# A nanobody against ubiquitin-40S ribosomal protein S31

The target is ubiquitin-40S ribosomal protein S31 from *Anaeramoeba flamelloides*, possibly just one domain of it.

Target sequence: MKIYIITERARTITLEVADSTEIMHIKLQIMINEGTPIELQKIVFNEEELEENRTLKSYNIVNESTLYLFRLERQVGEADMTDERKVFETFENL

Starting nanobody, numbered sequentially along the chain: QVQLQESGGGLVQAGGSLRLSCAASGTSVSINSMGWYRQAPGKEREFVATILSNGNTYYADSVKGRFTISRDNAKNTVYLQMNSLKPEDTAVYYCAVTLEGRPPILYWGQGTQVTVSS

In silico complex, binder last:
């Protein structure tokens, strides 16, 4: 079946998948296509944030469903400084 | 036909605030996902905020706590309240609507310039 991902860079990507496909595989395909690290991906369908170890079928994702990708901010390797004040109070989005 | 018109951009000093507006025609802001994206010079367009049809909101981590997306269904208008602006927020800001389809279709406004001076 075919699904659409609206990415954080305002692109629509199309994936060919099975209903038994796990969300982790969707995140892997997004990383391959867009370069977004898996740990920085938040995927939403029908206003629900998707868990990596669940299948598309378990969320009732069907042919031609649209998913949203949102990017989490990575804090590891802050440029030039490790000053905690520069971490922007966002400390688990890595 | 769908049309989006952004307004409210301008020059503001760091720490300042701006409110962007996006007036929609040819579609309803109450039944579609509406969003704000931005593009700085020499960079790719990036996600800022979205409001889903049910009213749920999502933000880029870089703007959480500073920006608020909202809508006024009576005016068919979406807003972006931008507080505590930083020089890195300098960009052209685009309103977008996502129309249900196979594949889904994004419609874009013309953009409004936001410049944050230090």
């Amino acid at each position: 079946m075919k699904i659409y991902i609206i990415t954080e860079r305002a692109r629509t990507i199309t994936l060919e998948v099975a209903d038994s496909t796990e969300i982790m595989h969707i995140k892997l395909q997004i990383m391959i296509n867009e370069g977004t690290p898996i740990e920085l991906q938040k995927i939403v369908f029908n206003e629900e944030e998707l868990e990596e170890n669940r299948t598309l079928k378990s969320y009732n994702i069907v042919n031609e469903s649209t998913l949203y990708l949102f990017r989490l901010e990575r804090q590891v390797g802050e440029a030039d400084m490790t000053d905690e004040r520069k971490v922007f109070e966002t400390f688990e989005n890595l | 036909q769908v049309q989006l018109q952004e307004s409210g951009g301008g020059l503001v000093q760091a720490g300042g605030s701006l409110r962007l507006s996006c007036a929609a025609s040819g579609t309803s802001v109450s039944i579609n996902s509406m969003g704000w994206y931005r593009q700085a010079p020499g960079k790719e367009r990036e996600f800022v905020a979205t409001i889903l049809s049910n009213g749920n909101t999502y933000y880029a981590d870089s703007v959480k706590g500073r920006f608020t997306i909202s809508r006024d269904n009576a005016k068919n208008t979406v807003y972006l309240q931008m507080n505590s602006l930083k020089p890195e927020d300098t960009a052209v800001y685009y309103c977008a609507v996502t129309l249900e389809g196979r594949p889904p279709i994004l419609y874009w406004g013309q953009g409004t310039q936001v410049t944050v001076s230090s």

All structures and effects on binding here are computed rather than measured, and they may be mistaken.

## The CDR3 loop

The first variant modifies the binder's CDR3 loop through P103M, and its predicted affinity for the target falls. The change replaces a proline, whose ring restricts the backbone, with a long, flexible methionine. Neither this variant nor the starting design can be placed reliably on the target, so contacts cannot explain the loss. The starting design remains the running best.

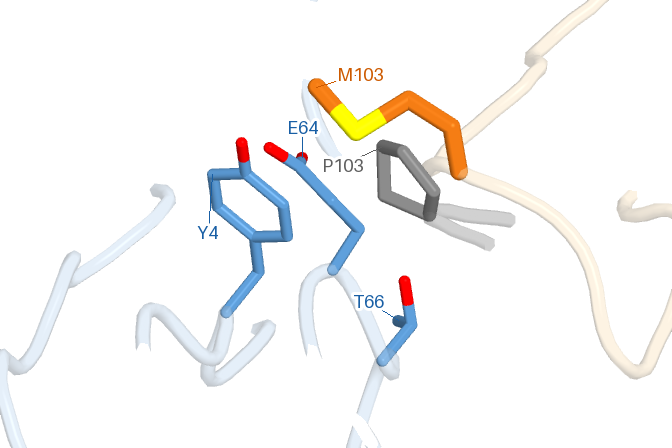
P103M near target Tyr4, Glu64 and Thr66, with the old binder laid onto the new pose, the old side chain gray, the new one orange and target residues blue. Throughout, dashed lines are the polar contacts of just the one model drawn; a bond that most other predictions lack is treated as absent in the text.

With L106N, also in CDR3, predicted binding comes out about equal to that of the running best. The new amide forms hydrogen bonds to target Thr12 and to the backbone of target Ala10. A polar group must give up bonds to water to make such contacts, which may be why they bring no net gain. The change is not kept.

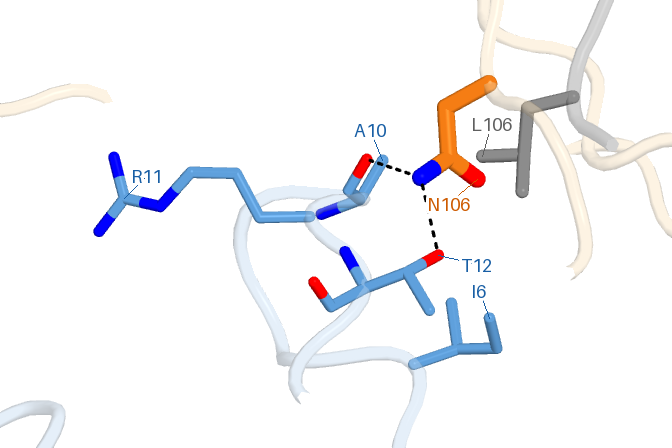
L106N beside target Ile6, Ala10, Arg11 and Thr12.

Introducing T98R near the start of CDR3 is predicted to lower binding. A compact threonine becomes a long, charged arginine that may be harder to accommodate, but the binder's placement is too uncertain to identify a clash. The binder keeps Thr98.

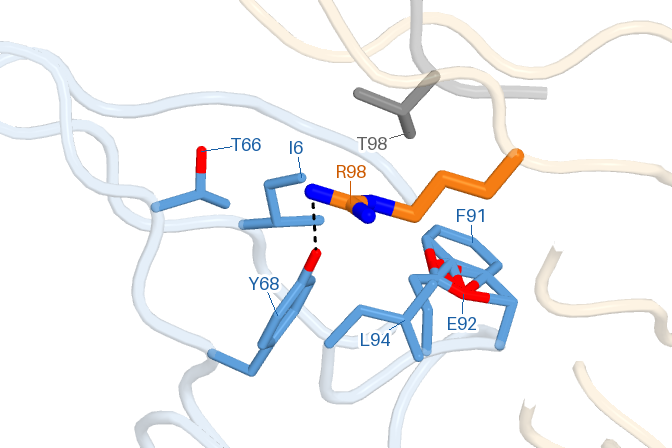
T98R with target residues including Ile6, Thr66 and Tyr68.

## Positions in CDR2 and CDR3

Taken on its own, N56R in CDR2 appears to disfavor binding in the prediction. Arginine might seem a natural partner for the target's acidic run of Glu47, Glu48 and Glu49. No dependable binding arrangement emerges, however, so the cause of the loss stays open, and the change is dropped.

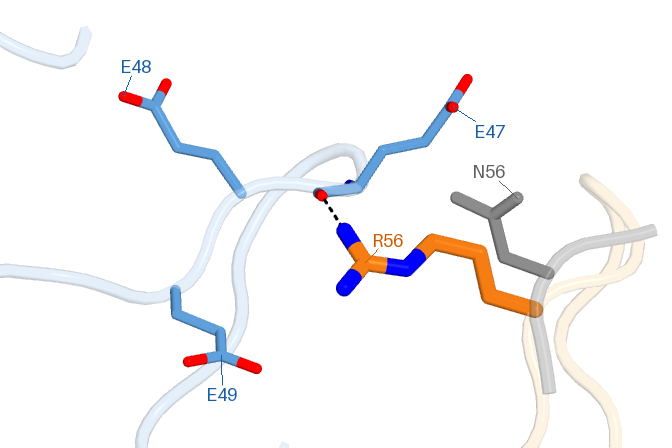
N56R with target Glu47, Glu48 and Glu49.

There is reason to expect that P104D, in CDR3, makes binding weaker. Aspartate puts a negative charge in place of a nonpolar ring and frees the backbone. Either effect could matter, but there are no trustworthy contacts to decide between them. The starting design is still the running best.

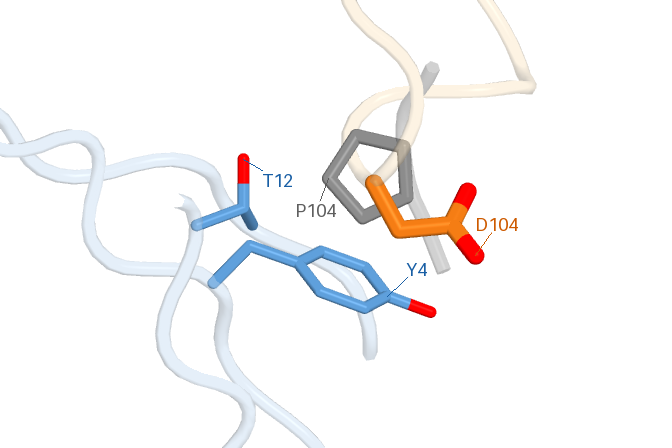
P104D near target Tyr4 and Thr12, with the old binder laid onto the new pose.

The next variant modifies CDR3 through L106V, and predicted affinity rises. The binder now has a credible position on the target, although its Val106 only grazes target Ala10. So light a contact hardly explains the gain. Valine is shorter than both leucine and asparagine and branches closer to the backbone, so it may help the loop settle. This variant becomes the running best.

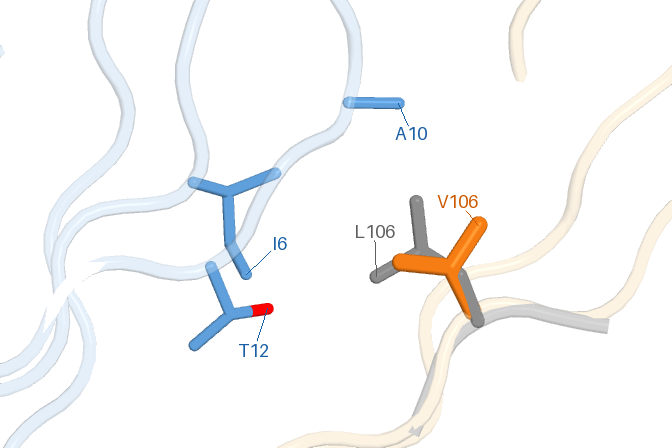
L106V beside target Ile6, Ala10 and Thr12.

With N54K in CDR2, modelled binding comes out far stronger than for the running best. The binder's Asn54 rests against target Glu47 and hydrogen bonds to it. Lys54 still lies against Glu47, bonds to it through its own backbone, and adds a hydrogen bond to target Asn46.

The neighbors respond too. The backbones of binder Ser53 and Asn56 gain hydrogen bonds to target Glu47, and binder Leu52 meets target Tyr68, while binder Pro104 loses touch with target Thr66. Lysine's charge suits this acidic loop, but no salt bridge appears, so the likelier explanation is that CDR2 closes more snugly around Glu47. N54K is carried forward with L106V.

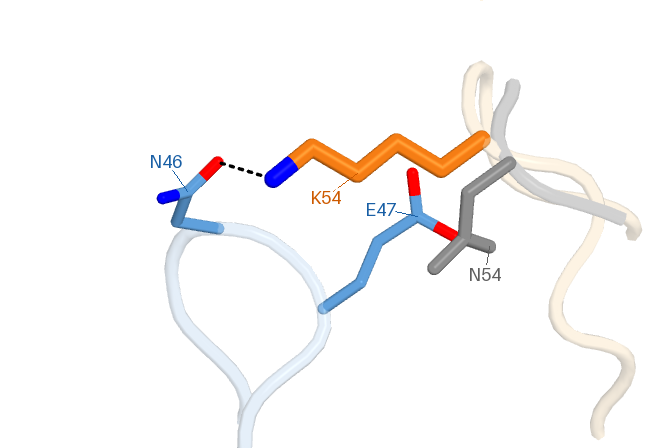
N54K beside target Asn46 and Glu47.

## Around target Tyr68 and Glu47

Introducing E100Y in CDR3 is expected to lower binding sharply. The binder's Glu100 lies against target Thr66 and Tyr68 and hydrogen bonds to the latter, and the new tyrosine does the same. The local contacts therefore do not explain the drop. Over in CDR2, binder Ser53 loses its backbone bond to target Glu47, which hints that the bulkier ring disturbs how the binder sits. Glu100 stays.

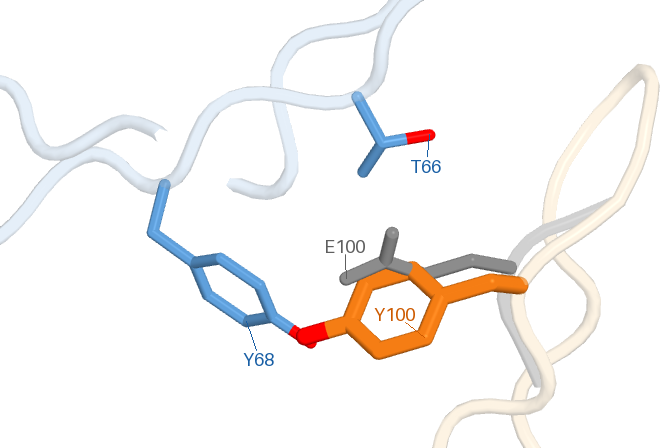
E100Y beside target Thr66 and Tyr68.

By itself, T98S in CDR3 appears to weaken computed binding. In the running best, Thr98 sits against target Ile6, whereas serine, lacking threonine's methyl group, only brushes target Ile6 and Tyr68. Binder Glu100 also loses its packing against target Thr66 and Tyr68, and binder Ser53 its backbone bond to target Glu47. The methyl group probably fills a small space and steadies the surrounding fit, so losing it has effects beyond its own site. The change is discarded.

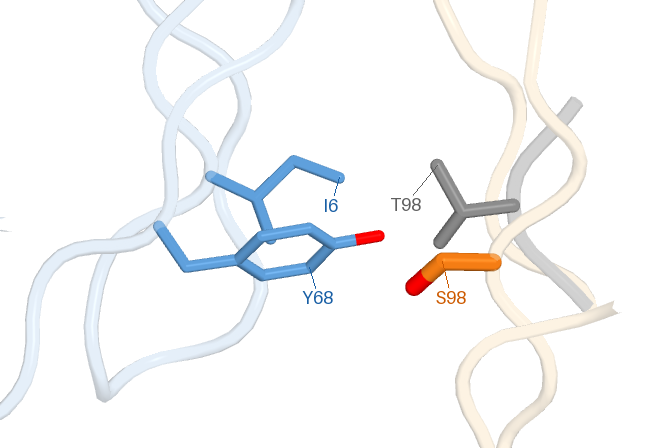
T98S beside target Ile6 and Tyr68.

There is reason to expect that G55F, in CDR2, weakens binding. The binder's Gly55 makes only faint contact with target Glu47, while Phe55 gains a backbone hydrogen bond to it, so the contacts do not account for the result. The ring finds no packing partner on the target, and the turn may need backbone angles that glycine adopts more easily. The binder keeps Gly55.

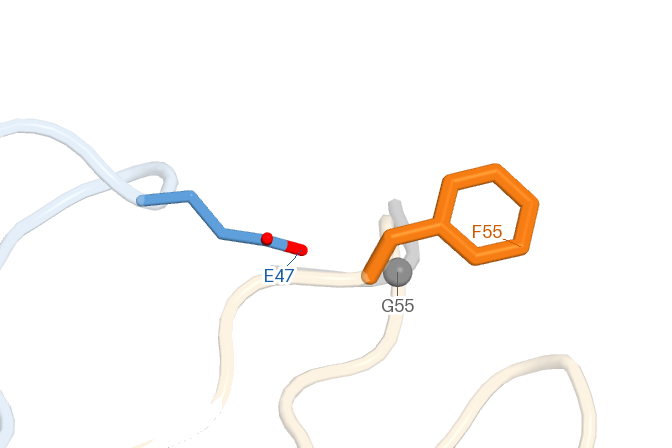
G55F beside target Glu47.

## The face of the target's strands

When CDR3 is modified through P104R, predicted affinity falls steeply. In the running best, Pro104 nestles against Tyr4, Ile6 and Thr12 on the target's strands. With arginine there, the binder can no longer be placed with confidence. A long, charged side chain is probably a poor substitute for a compact ring on this uncharged patch, and the change is not kept.

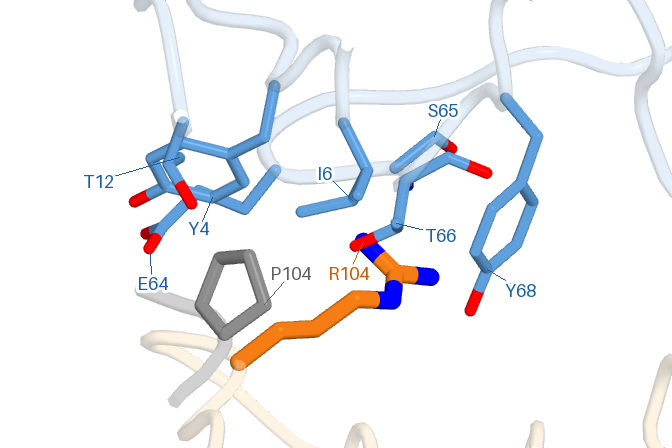
P104R laid onto the earlier design's pose, with target residues including Tyr4, Ile6 and Thr12.

With P104K, computed binding comes out far weaker than for the running best. Lysine is slimmer at its tip than arginine, yet removing the proline from target Tyr4, Ile6 and Thr12 again leaves the binding arrangement uncertain. Since aspartate also did worse here in the starting design, the sign of the charge is unlikely to be the issue. Pro104 stays.

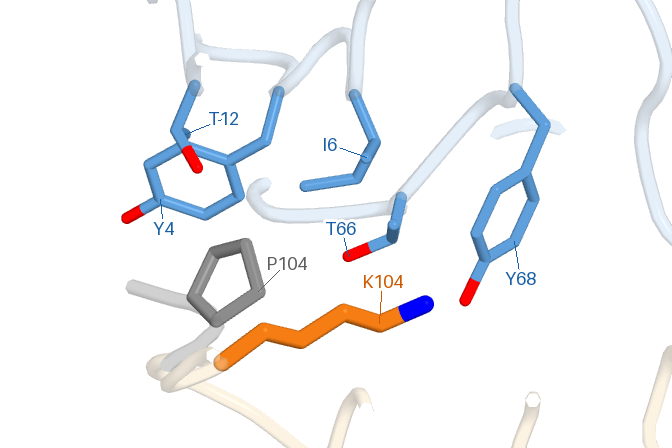
P104K laid onto the earlier design's pose, with target Tyr4, Ile6, Thr12, Thr66 and Tyr68.

Introducing L52F in CDR2 is predicted to raise binding. The binder's Leu52 touches target Glu47 and Tyr68, and Phe52 keeps both while extending to target Val44 and Phe70. The broad aromatic ring plausibly covers this hydrophobic surface more fully.

Elsewhere, binder Phe47 in the framework gains a backbone-to-backbone hydrogen bond with target Glu8, and binder Tyr58 bonds to the backbone of target Glu47. Binder Lys64 comes close to target Lys42, a pairing of like charges that the gains seem to outweigh. L52F joins N54K and L106V in the running best.

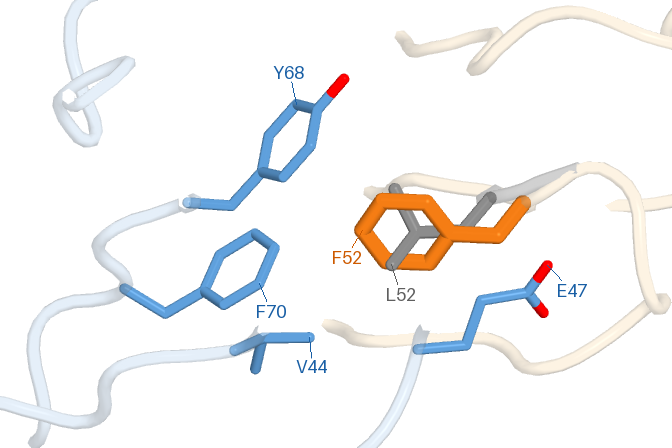
L52F beside target Val44, Glu47, Tyr68 and Phe70.

Taken on its own, P104F in CDR3 appears to disfavor modelled binding heavily. The binder's Pro104 now fits against target Tyr4, Ile6, Thr12 and Thr66, of which phenylalanine retains only Tyr4. The binder shifts: its Ser53 loses the backbone bond to target Glu47, and its Glu100 loses both the contact with target Thr66 and the hydrogen bond to target Tyr68. Being nonpolar is apparently not enough without the proline's shape, and the change is dropped.

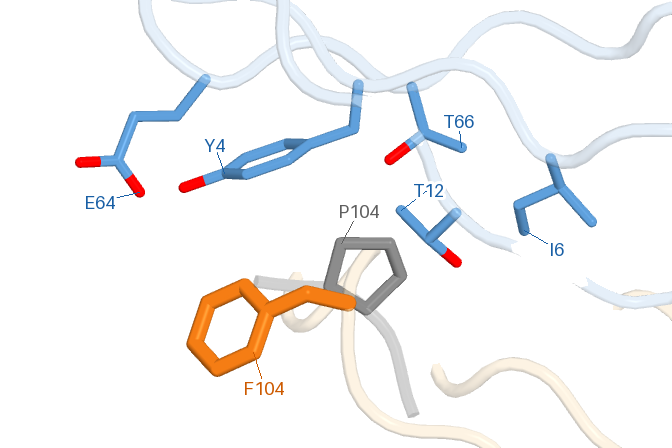
P104F with target Tyr4, Ile6, Thr12, Glu64 and Thr66.

The expectation for P104Q is that it makes binding much weaker. Glutamine, too, keeps only target Tyr4 among the proline's partners. Binder Pro103 picks up target Thr66, but binder Ser33 and Thr98 come away from target Tyr68 and Ile6 respectively, and the backbone bond from binder Ser53 to target Glu47 breaks. Charged, aromatic and neutral polar replacements all fare worse, which suggests that proline's compactness and rigidity are what count. The running best is unchanged.

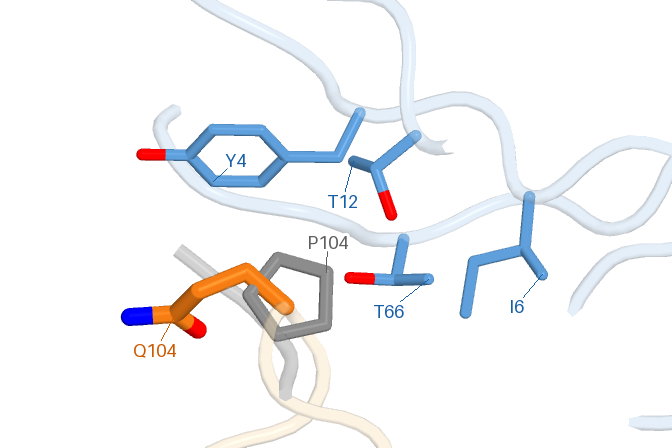
P104Q with target Tyr4, Ile6, Thr12 and Thr66.

The next variant alters CDR3 through T98I, and predicted affinity holds steady. Both threonine and isoleucine lie against target Ile6 and Tyr68, and a new hydrogen bond from binder Ser33 to that tyrosine brings no clear benefit. These side chains both branch at the beta carbon, unlike serine and arginine, so shape seems to matter more here than threonine's hydroxyl. The running best retains Thr98.

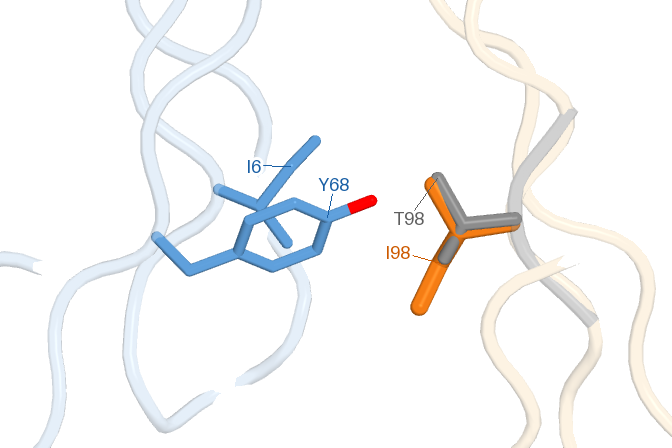
T98I beside target Ile6 and Tyr68.

## CDR3 beside target Glu64

With R102K, predicted binding comes out level with the running best. The binder's Arg102 leans on target Glu64 without forming a salt bridge, and lysine preserves both that contact and the positive charge. The exchange offers no evident advantage and is not carried forward.

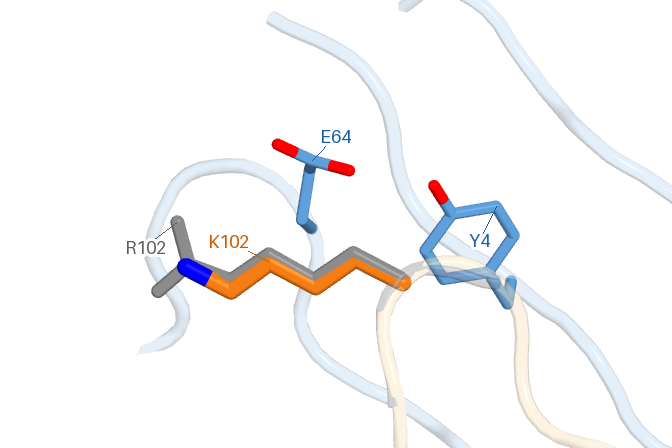
R102K with target Tyr4 and Glu64.

Introducing R102Q is expected to leave binding essentially intact. Glutamine has no charge, yet it rests against target Glu64 as arginine and lysine do. This suggests that attraction between opposite charges contributes little at this spot. The binder keeps Arg102.

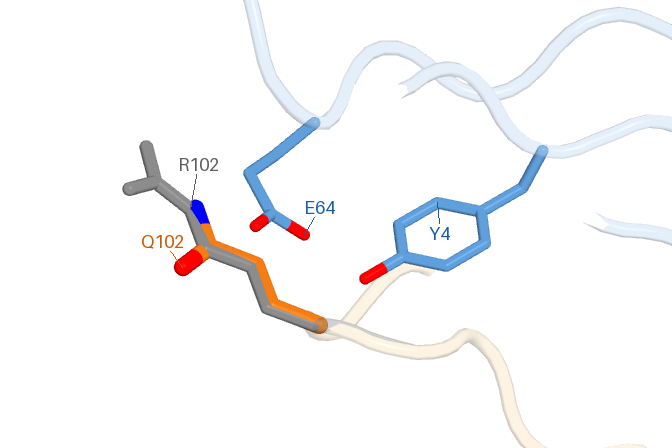
R102Q with target Tyr4 and Glu64.

## The whole interface

The best design overall carries L52F, N54K and L106V. It is predicted to bind far better than the starting design, and its interface is modelled with confidence.

Final sequence: QVQLQESGGGLVQAGGSLRLSCAASGTSVSINSMGWYRQAPGKEREFVATIFSKGNTYYADSVKGRFTISRDNAKNTVYLQMNSLKPEDTAVYYCAVTLEGRPPIVYWGQGTQVTVSS

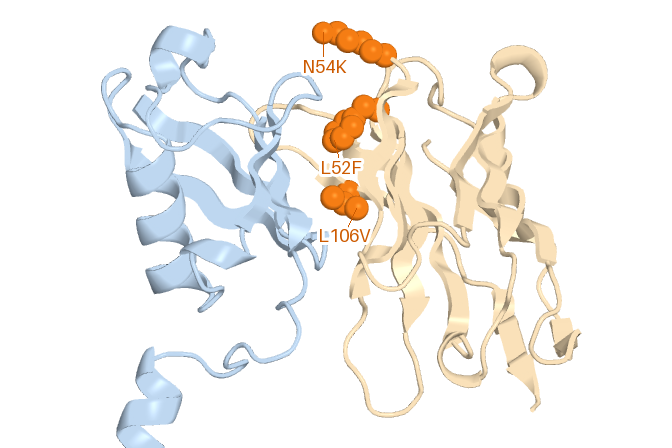
The final complex, with the target pale blue, the binder pale orange and the side chains changed by L52F, N54K and L106V as orange spheres.

The predictions favor a binder that covers the face of the target's strands while gripping the neighboring loop at target Asn46 and Glu47. In the binder's CDR2, that means an aromatic Phe52 over target Val44, Tyr68 and Phe70, a long, hydrogen-bonding Lys54 reaching target Asn46, and glycine at position 55. The backbones of binder residues 53, 54 and 56 then bond to target Glu47. The bond from Ser53 disappears in several variants with weaker predicted binding, so it may be a sign of a well-seated binder.

In the binder's CDR3, the predictions favor compact shapes: Pro104 against target Tyr4, Ile6, Thr12 and Thr66, a branched threonine or isoleucine at 98, and valine at 106. Glutamate is strongly preferred to tyrosine at 100, whereas 102 accepts arginine, lysine or glutamine. The framework also takes part, with binder Phe47 against target Glu8 and Phe70 and a salt bridge from binder Glu44 to target Arg9, though no variant tests these.

Above all, the predictions argue against replacing the binder's Pro104 or putting tyrosine at 100. They also disfavor serine at 98 and phenylalanine at 55 and, at least in the starting design, methionine at 103 and arginine at 56 or 98. An extra hydrogen bond or a complementary charge does not reliably improve predicted binding, and the favored changes appear to be those that let both loops sit well on the target together.